Designing an antibody Fv against a Corynebacterium glutaredoxin domain

The target is a glutaredoxin domain-containing protein from an unclassified Corynebacterium, and the sequence used may be just one domain of it.

Target sequence: MTYHATVYSAPGCQRCRITALQLQKMGVDTTTVQIADHPDKAADMRARGELTLPLVEVSDEDGERFRWTDMRKDNLDALKALVNT

The binder is an antibody Fv, with a heavy and a light variable domain.

Starting design: VH: QVQLQQPGAELVRPGASVKLSCKASGYDSTIYFMNWFKQRPDQGLEWIGRIIYVLEYIHYNQKFKDKAILTVDRSSSTAYMQLSSLTSEDSAVYYCTREDIGDDLPEPQDYWGQGTSVTVSS VL: DVVMTQTPLSLPVSLGDQASISCRSSQTHVSSDGNTYLHWYLQKPGQSPKLLIYKVSNRYSGVPDRFSGSGSGTDFTLKISRVEAEDLGVYFCSQDSIKSITFGGGTKLEIK

The predicted pose of the binder on its target:
Amino acid sequence: MTYHATVYSAPGCQRCRITALQLQKMGVDTTTVQIADHPDKAADMRARGELTLPLVEVSDEDGERFRWTDMRKDNLDALKALVNT
Amino acid sequence: QVQLQQPGAELVRPGASVKLSCKASGYDSTIYFMNWFKQRPDQGLEWIGRIIYVLEYIHYNQKFKDKAILTVDRSSSTAYMQLSSLTSEDSAVYYCTREDIGDDLPEPQDYWGQGTSVTVSS
Amino acid sequence: DVVMTQTPLSLPVSLGDQASISCRSSQTHVSSDGNTYLHWYLQKPGQSPKLLIYKVSNRYSGVPDRFSGSGSGTDFTLKISRVEAEDLGVYFCSQDSIKSITFGGGTKLEIK
């Protein structure tokens, strides 16, 4: 199973940079974009009460997707386990 | 030892919804799939779907995509399956199972709940 | 997608007999790790299924050595060298992948 991650970031976001590096280290194809260029994503975060970047969206090769916000070690550990399966 | 606790029976009316629970006990912090199966006496075992605990990453059998919704509650170590628009075809025993993911397990883990018998009746 | 066909549907035996159950897959997925995730389960009346054999031929912990699994490609076999009363029930094969799990229709092992 191959995975692609999009990390929605902002200037100076250290949690975003650390998250993207961790994803790359585990072998996930990772794209970092600016949240400012995606106002629909920012609006969706606000609607969910999610106020902290990064927003991480992950898709598999079949188009199934999951997402989280903020820096989450447990989510990174779980994705790392999936990649190594 | 990991145990999966399911309620024994649910009696529900046609057209209603039911939310089945599967509570893990004796669990440590291993990453795992929670799978759900349907068993009717005349049709064997059908896989409904799986959810990865933590990520809410879900795979559904396409047959059940409009029937079942899988969720987890991390705080209570409980997985849920909601079945909607119930008919007599939904009367079955529903099992949850746990499939551990992790480094270097020597053999698979074989954790099954005892099943919930759902009866859809007027 | 994948169809698992078990034969026979019912297998009457005498205690002490050898039993053989067949499982045929419409296609077998060999995982990227080179393994075939073909498993065998026994379900006794009123109980959940219990794993017997995993990845074609590996006995699960606590399973007696009278149980053996074999096969490759699309054809797989479970054998019981000497059937005991505790072996009675319904046997299922499964093919597991990361995206799906498919079970065979089952084989009921019962005493003549």

The site combines a helical stretch from Asp74 to Asn84, strand residues including Tyr3, Asp60, Phe66 and Trp68, and loop residues including Met1, Asp62 and Thr85. Binder residues carry the prefix H: or L:, and target residues have none. Numbering runs sequentially along each chain and follows no antibody scheme.

All structures and outcomes here come from computation, and no affinity is measured. Each step modifies the baseline, meaning the best design so far, and is compared with it.

Step 1. The replacement H:Y57L, in CDR-H2, seems to hurt predicted binding badly. H:Tyr57 rests against Tyr3, Phe66 and Leu82, and both touches and hydrogen bonds to Asp60. Leucine has neither the broad ring nor the hydroxyl, which may be why the variant cannot be placed reliably on the target. The baseline stays.

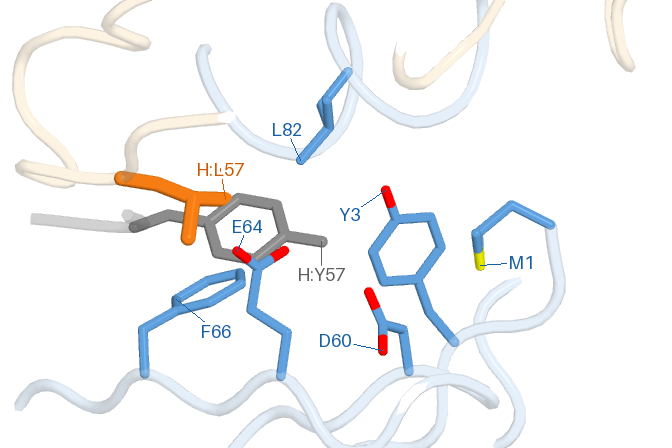
H:Y57L near Tyr3, Asp60, Phe66 and Leu82, with the old side chain gray, the new one orange and target residues blue. Here and below, any dashes link polar atoms that lie close in one sampled model; a bond that most other predictions lack is treated as absent in the text.

Step 2. With H:F33D in CDR-H1 and H:I52Y in CDR-H2, predicted binding goes down sharply. Both original side chains lie against Leu82, and the variant has no dependable bound structure. A charge beside this nonpolar residue could be costly, as could a bulkier ring, but the two effects cannot be separated. Neither replacement is kept.

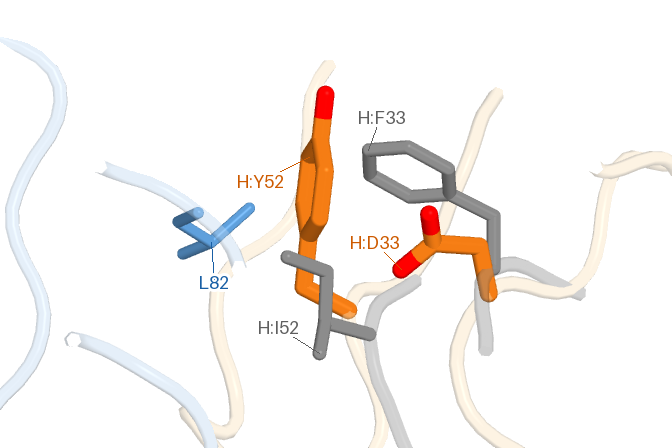
H:F33D and H:I52Y near Leu82, overlaid on the baseline pose.

Step 3. After H:L55D, the binder is expected to bind far more loosely. H:Leu55, in CDR-H2, sits between strand and helix, touching Phe66, Trp68, Asn75 and Ala78. The aspartate variant finds no convincing position, plausibly because a carboxylate would give up water to enter a largely nonpolar cleft. Leucine stays.

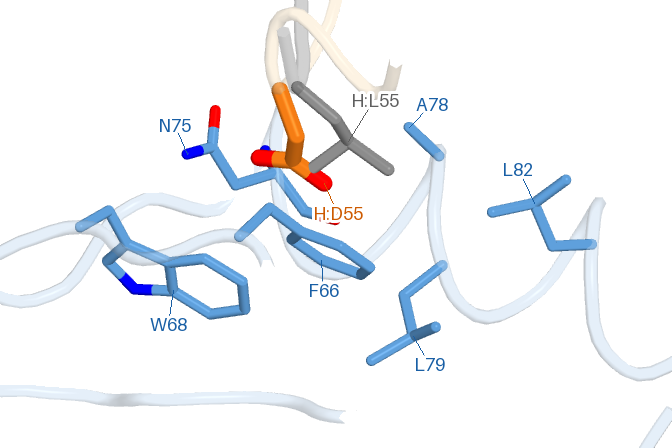
H:L55D near Phe66, Trp68, Asn75 and Ala78, overlaid on the baseline pose.

Step 4. The modelled interaction of the H:I52L variant gains strength over the baseline. Leucine touches Leu82 as isoleucine does, but its neighbours reach further: H:Val54 meets Ala78, and H:Leu55 meets Leu79. Framework residue H:Arg74 is also no longer close to the like-charged Arg72. Moving the side chain's branch point may let the loop settle differently. This variant becomes the baseline.

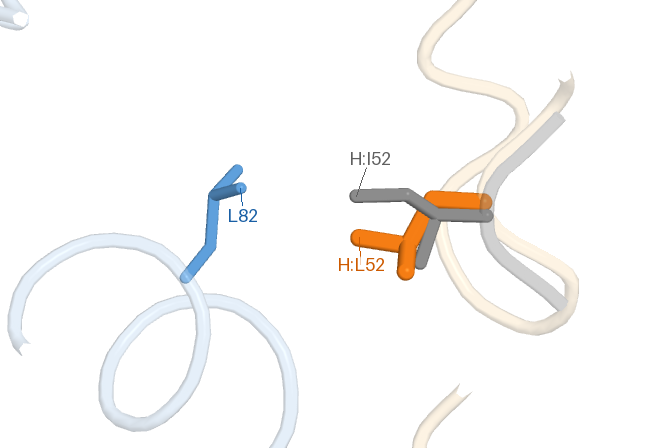
H:I52L beside Leu82.

Step 5. The replacement H:L55Y is predicted to be strongly destabilizing for binding. The leucine contacts Phe66, Trp68, Asn75, Ala78 and now Leu79, whereas the tyrosine variant yields no trustworthy complex. A ring might seem suited to aromatic neighbours, but it is probably too large for this cleft. The baseline is unchanged.

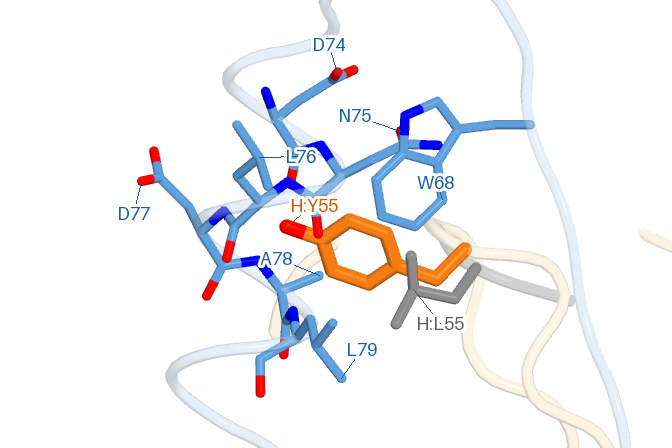
H:L55Y near Trp68, Asn75, Ala78 and Leu79, overlaid on the baseline pose.

Step 6. Predicted binding after H:T30N in CDR-H1 and L:S31N in CDR-L1 is tentatively improved. Neither position holds a steady contact with the target before or after, although neighbouring H:Ile31 now touches Asp77. The contacts do little to explain the gain, and neither asparagine can be credited alone. Both are carried forward.

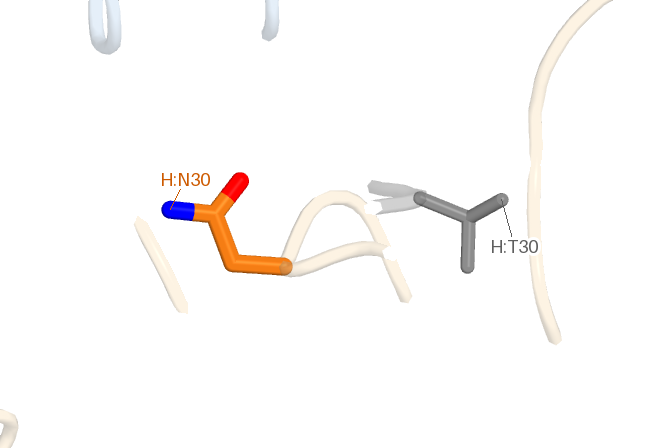
H:T30N, with the earlier binder overlaid on the new pose and no target residue near enough to draw.

Step 7. Together, H:I58Y in CDR-H2 and H:G102I in CDR-H3 seem to hurt predicted binding. H:Tyr58 only grazes Glu64, as the isoleucine does, and H:Ile102 loses the glycine's faint contact with Ala81. L:Ser32 gains a hydrogen bond to the Thr85 backbone, but H:Val54 parts from Asn75 and Ala78, and H:Leu55 from Leu79. The added bulk may shift CDR-H2 against the helix. Both replacements are dropped.

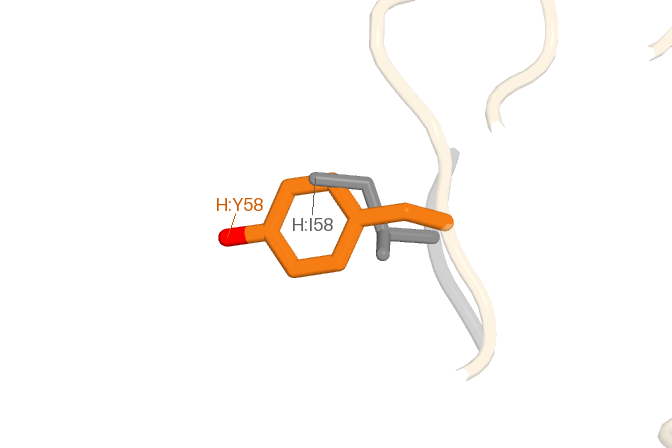
H:I58Y, with no target residue near enough to draw.

Step 8. With H:M34V in CDR-H1 and H:L52V in CDR-H2, predicted binding goes up. H:Val52 keeps the Leu82 contact, while position H:34 has no steady partner either way. H:Asn30 now hydrogen bonds to Asp74, H:Ile31 moves from Asp77 to Asp74, and H:His59 regains a hydrogen bond to Asp60. The Ala78 and Leu79 contacts gained in step 4 disappear, so they seem dispensable. Smaller side chains may let the loops reseat, though which valine matters is unknown. Both enter the baseline.

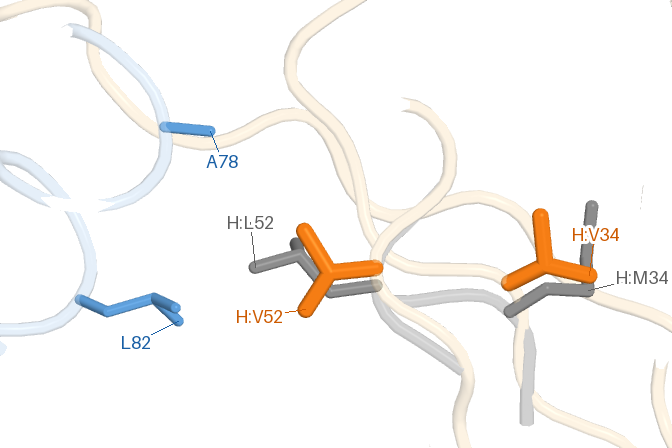
H:L52V and H:M34V, with Ala78 and Leu82.

Step 9. After H:Y57L together with L:I98P in CDR-L3, the binder is expected to bind far more loosely. Of the tyrosine's partners, H:Leu57 retains only Phe66, and L:Pro98 keeps Met1 but loses Thr85. The hydrogen bonds from H:Asn30, H:His59 and L:Ser32 also go, and new contacts between L:Asn31 and Asn84 do not compensate. Step 1 suggests that losing the tyrosine could be enough. The baseline stands.

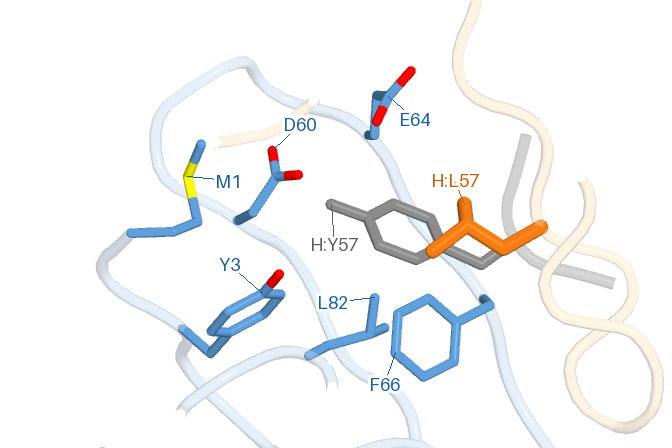
H:Y57L near Met1, Tyr3, Asp60, Phe66 and Leu82.

Step 10. The modelled interaction of the variant with H:Y57L and L:D33G loses much of its strength against the baseline. H:Leu57 again touches only Phe66, and the glycine, in CDR-L1, gives up a marginal contact with Asn84. Asp74 gains a salt bridge with H:Arg74 but loses its hydrogen bond with H:Asn30, an exchange that apparently cannot make up for the missing ring. Neither replacement is kept.

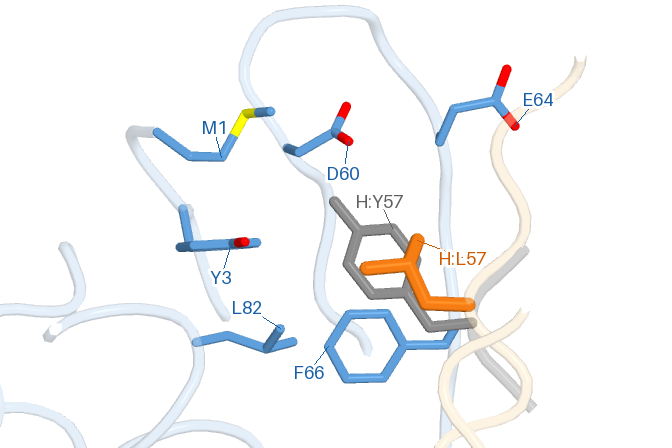
H:Y57L with Tyr3, Asp60, Glu64, Phe66 and Leu82.

Step 11. The pair H:I31V and H:Y57L is predicted to be strongly destabilizing for binding. H:Val31 keeps Ala78 and trades Asp74 for Asp77, while H:Leu57 holds only Phe66. Asp60 loses its hydrogen bonds with both H:Tyr57 and H:His59, and a new salt bridge from L:Lys99 seems a poor substitute. The valine's own effect is unclear, and the baseline stays.

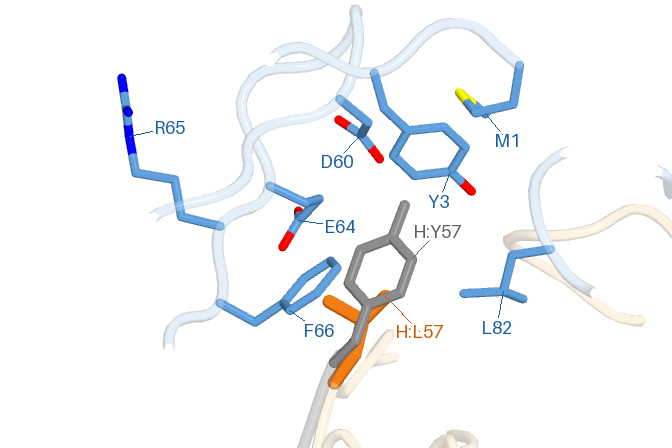
H:Y57L with Tyr3, Asp60, Arg65, Phe66 and Leu82.

Step 12. Predicted binding after H:I31H and H:Y57I is, tentatively, much reduced. No reliable bound structure emerges. In the baseline, H:Ile31 lies against Asp74 and Ala78, where a polar ring may fit poorly. Isoleucine at H:57, like leucine, cannot hydrogen bond to Asp60 through its side chain. Either change could be responsible, and both are discarded.

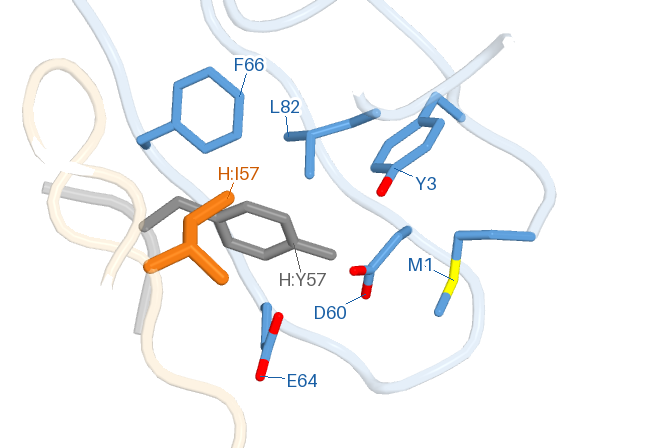
H:Y57I near Tyr3, Asp60, Phe66 and Leu82.

Step 13. The replacement L:S32A, in CDR-L1, seems to help predicted binding. The serine hydrogen bonds to the backbone of Thr85. Alanine instead nestles against Asn84 and Thr85 and forms a backbone-to-backbone hydrogen bond with Thr85, although L:Tyr37 loses touch with that residue. Removing the hydroxyl may let the loop approach more closely while its main chain supplies the polar partner. This variant becomes the baseline.

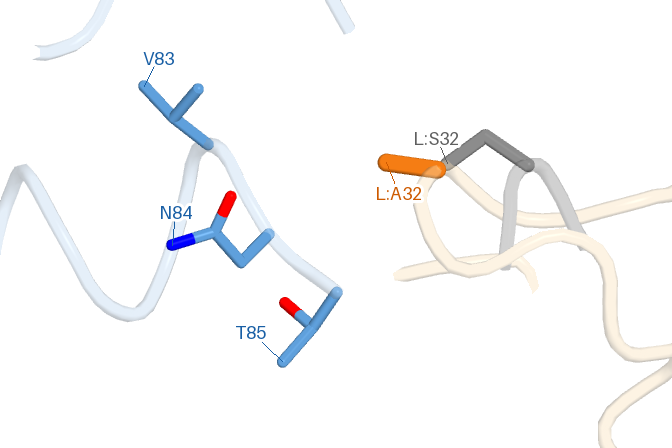
L:S32A beside Val83, Asn84 and Thr85.

Step 14. With H:L55I, predicted binding goes down sharply. Isoleucine keeps Phe66 and Asn75 but misses Trp68 and Ala78. H:Asn30 and H:Ile31 let go of Asp74, which pairs with H:Arg74 instead, and L:Lys99 loses a salt bridge with Glu61. Since leucine and isoleucine are isomers, this cleft appears to select for shape as well as hydrophobicity. Leucine is retained.

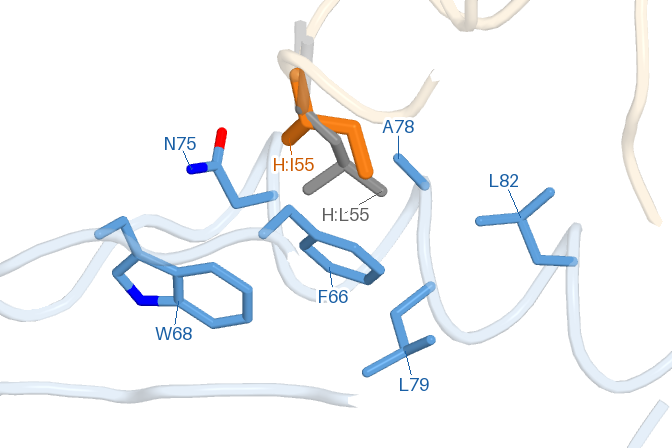
H:L55I near Phe66, Trp68, Asn75 and Ala78.

Step 15. After H:Y57L alone, the binder is expected to bind far more loosely than the present baseline. The leucine keeps Phe66 but loses Tyr3, Asp60 and Leu82, and the hydrogen bonds from H:Asn30 and H:His59 vanish. Gains elsewhere, including H:Leu55 reaching Leu79, fall short. This replacement is therefore probably sufficient to explain steps 9 to 11. Tyrosine stays.

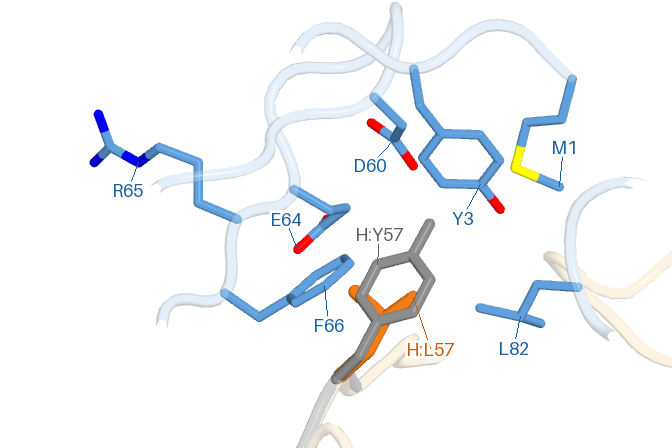
H:Y57L among Met1, Tyr3, Asp60, Phe66 and Leu82.

Step 16. The modelled interaction of the H:Y57R variant loses much of its strength against the baseline. Arginine forms a salt bridge with Asp60 and touches Phe66, but misses Tyr3 and Leu82. H:His59 loses Asp60, H:Asn30 and H:Ile31 lose Asp74, and H:Arg74 comes close to Arg72 again. Satisfying Asp60 seems insufficient without the ring's broad contact, and the replacement is rejected.

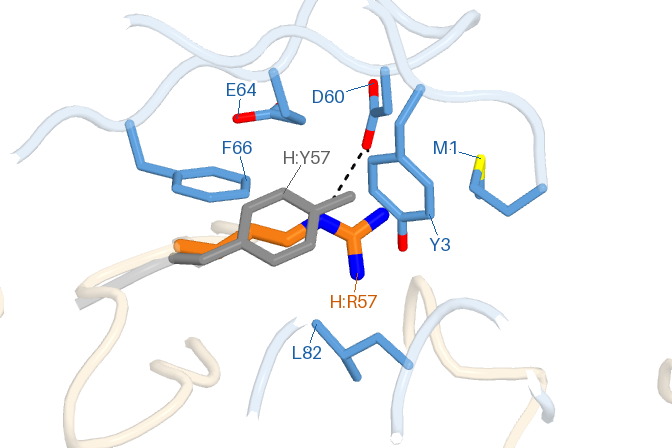
H:Y57R near Tyr3, Asp60, Phe66 and Leu82.

The best design overall is the one from step 13. It differs from the start by H:T30N, H:M34V, H:I52V, L:S31N and L:S32A. Its interface is modelled with confidence, and its predicted binding is far better than the starting design's.

Final design: VH: QVQLQQPGAELVRPGASVKLSCKASGYDSNIYFVNWFKQRPDQGLEWIGRIVYVLEYIHYNQKFKDKAILTVDRSSSTAYMQLSSLTSEDSAVYYCTREDIGDDLPEPQDYWGQGTSVTVSS VL: DVVMTQTPLSLPVSLGDQASISCRSSQTHVNADGNTYLHWYLQKPGQSPKLLIYKVSNRYSGVPDRFSGSGSGTDFTLKISRVEAEDLGVYFCSQDSIKSITFGGGTKLEIK

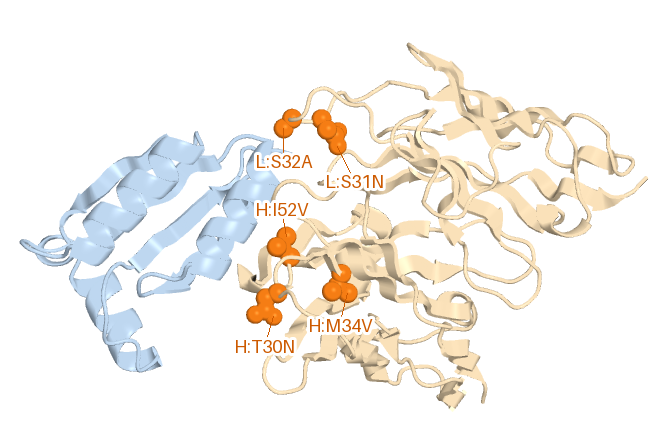
The whole final complex, with the target pale blue, the binder pale orange and side chains that differ from the start as orange spheres.

For this target, the predictions favor an interface centred on CDR-H2. Position H:57 wants tyrosine, whose ring spans Tyr3, Phe66 and Leu82 while it joins H:His59 in hydrogen bonding to Asp60. Position H:55 wants leucine between Phe66, Trp68 and the helix. Leu82 is best covered by H:Phe33 and a modest aliphatic side chain at H:52.

At the edges, the favored design has H:Asn30 and H:Ile31 against Asp74, and a small alanine at L:32 against Asn84 and Thr85. It also has salt bridges from L:Lys99 to Glu61 and Asp62, from H:Lys65 to Glu64 and from H:Asp103 to Lys80, though no step replaces these residues.

The predictions argue against aliphatic side chains or arginine at H:57, and against aspartate, tyrosine or even isoleucine at H:55. They also disfavor combining charge at H:33 with bulk at H:52, or enlarging H:58 and H:102 together. The predicted gains all come from modest replacements around H:Leu55 and H:Tyr57 or farther out, with those two left intact.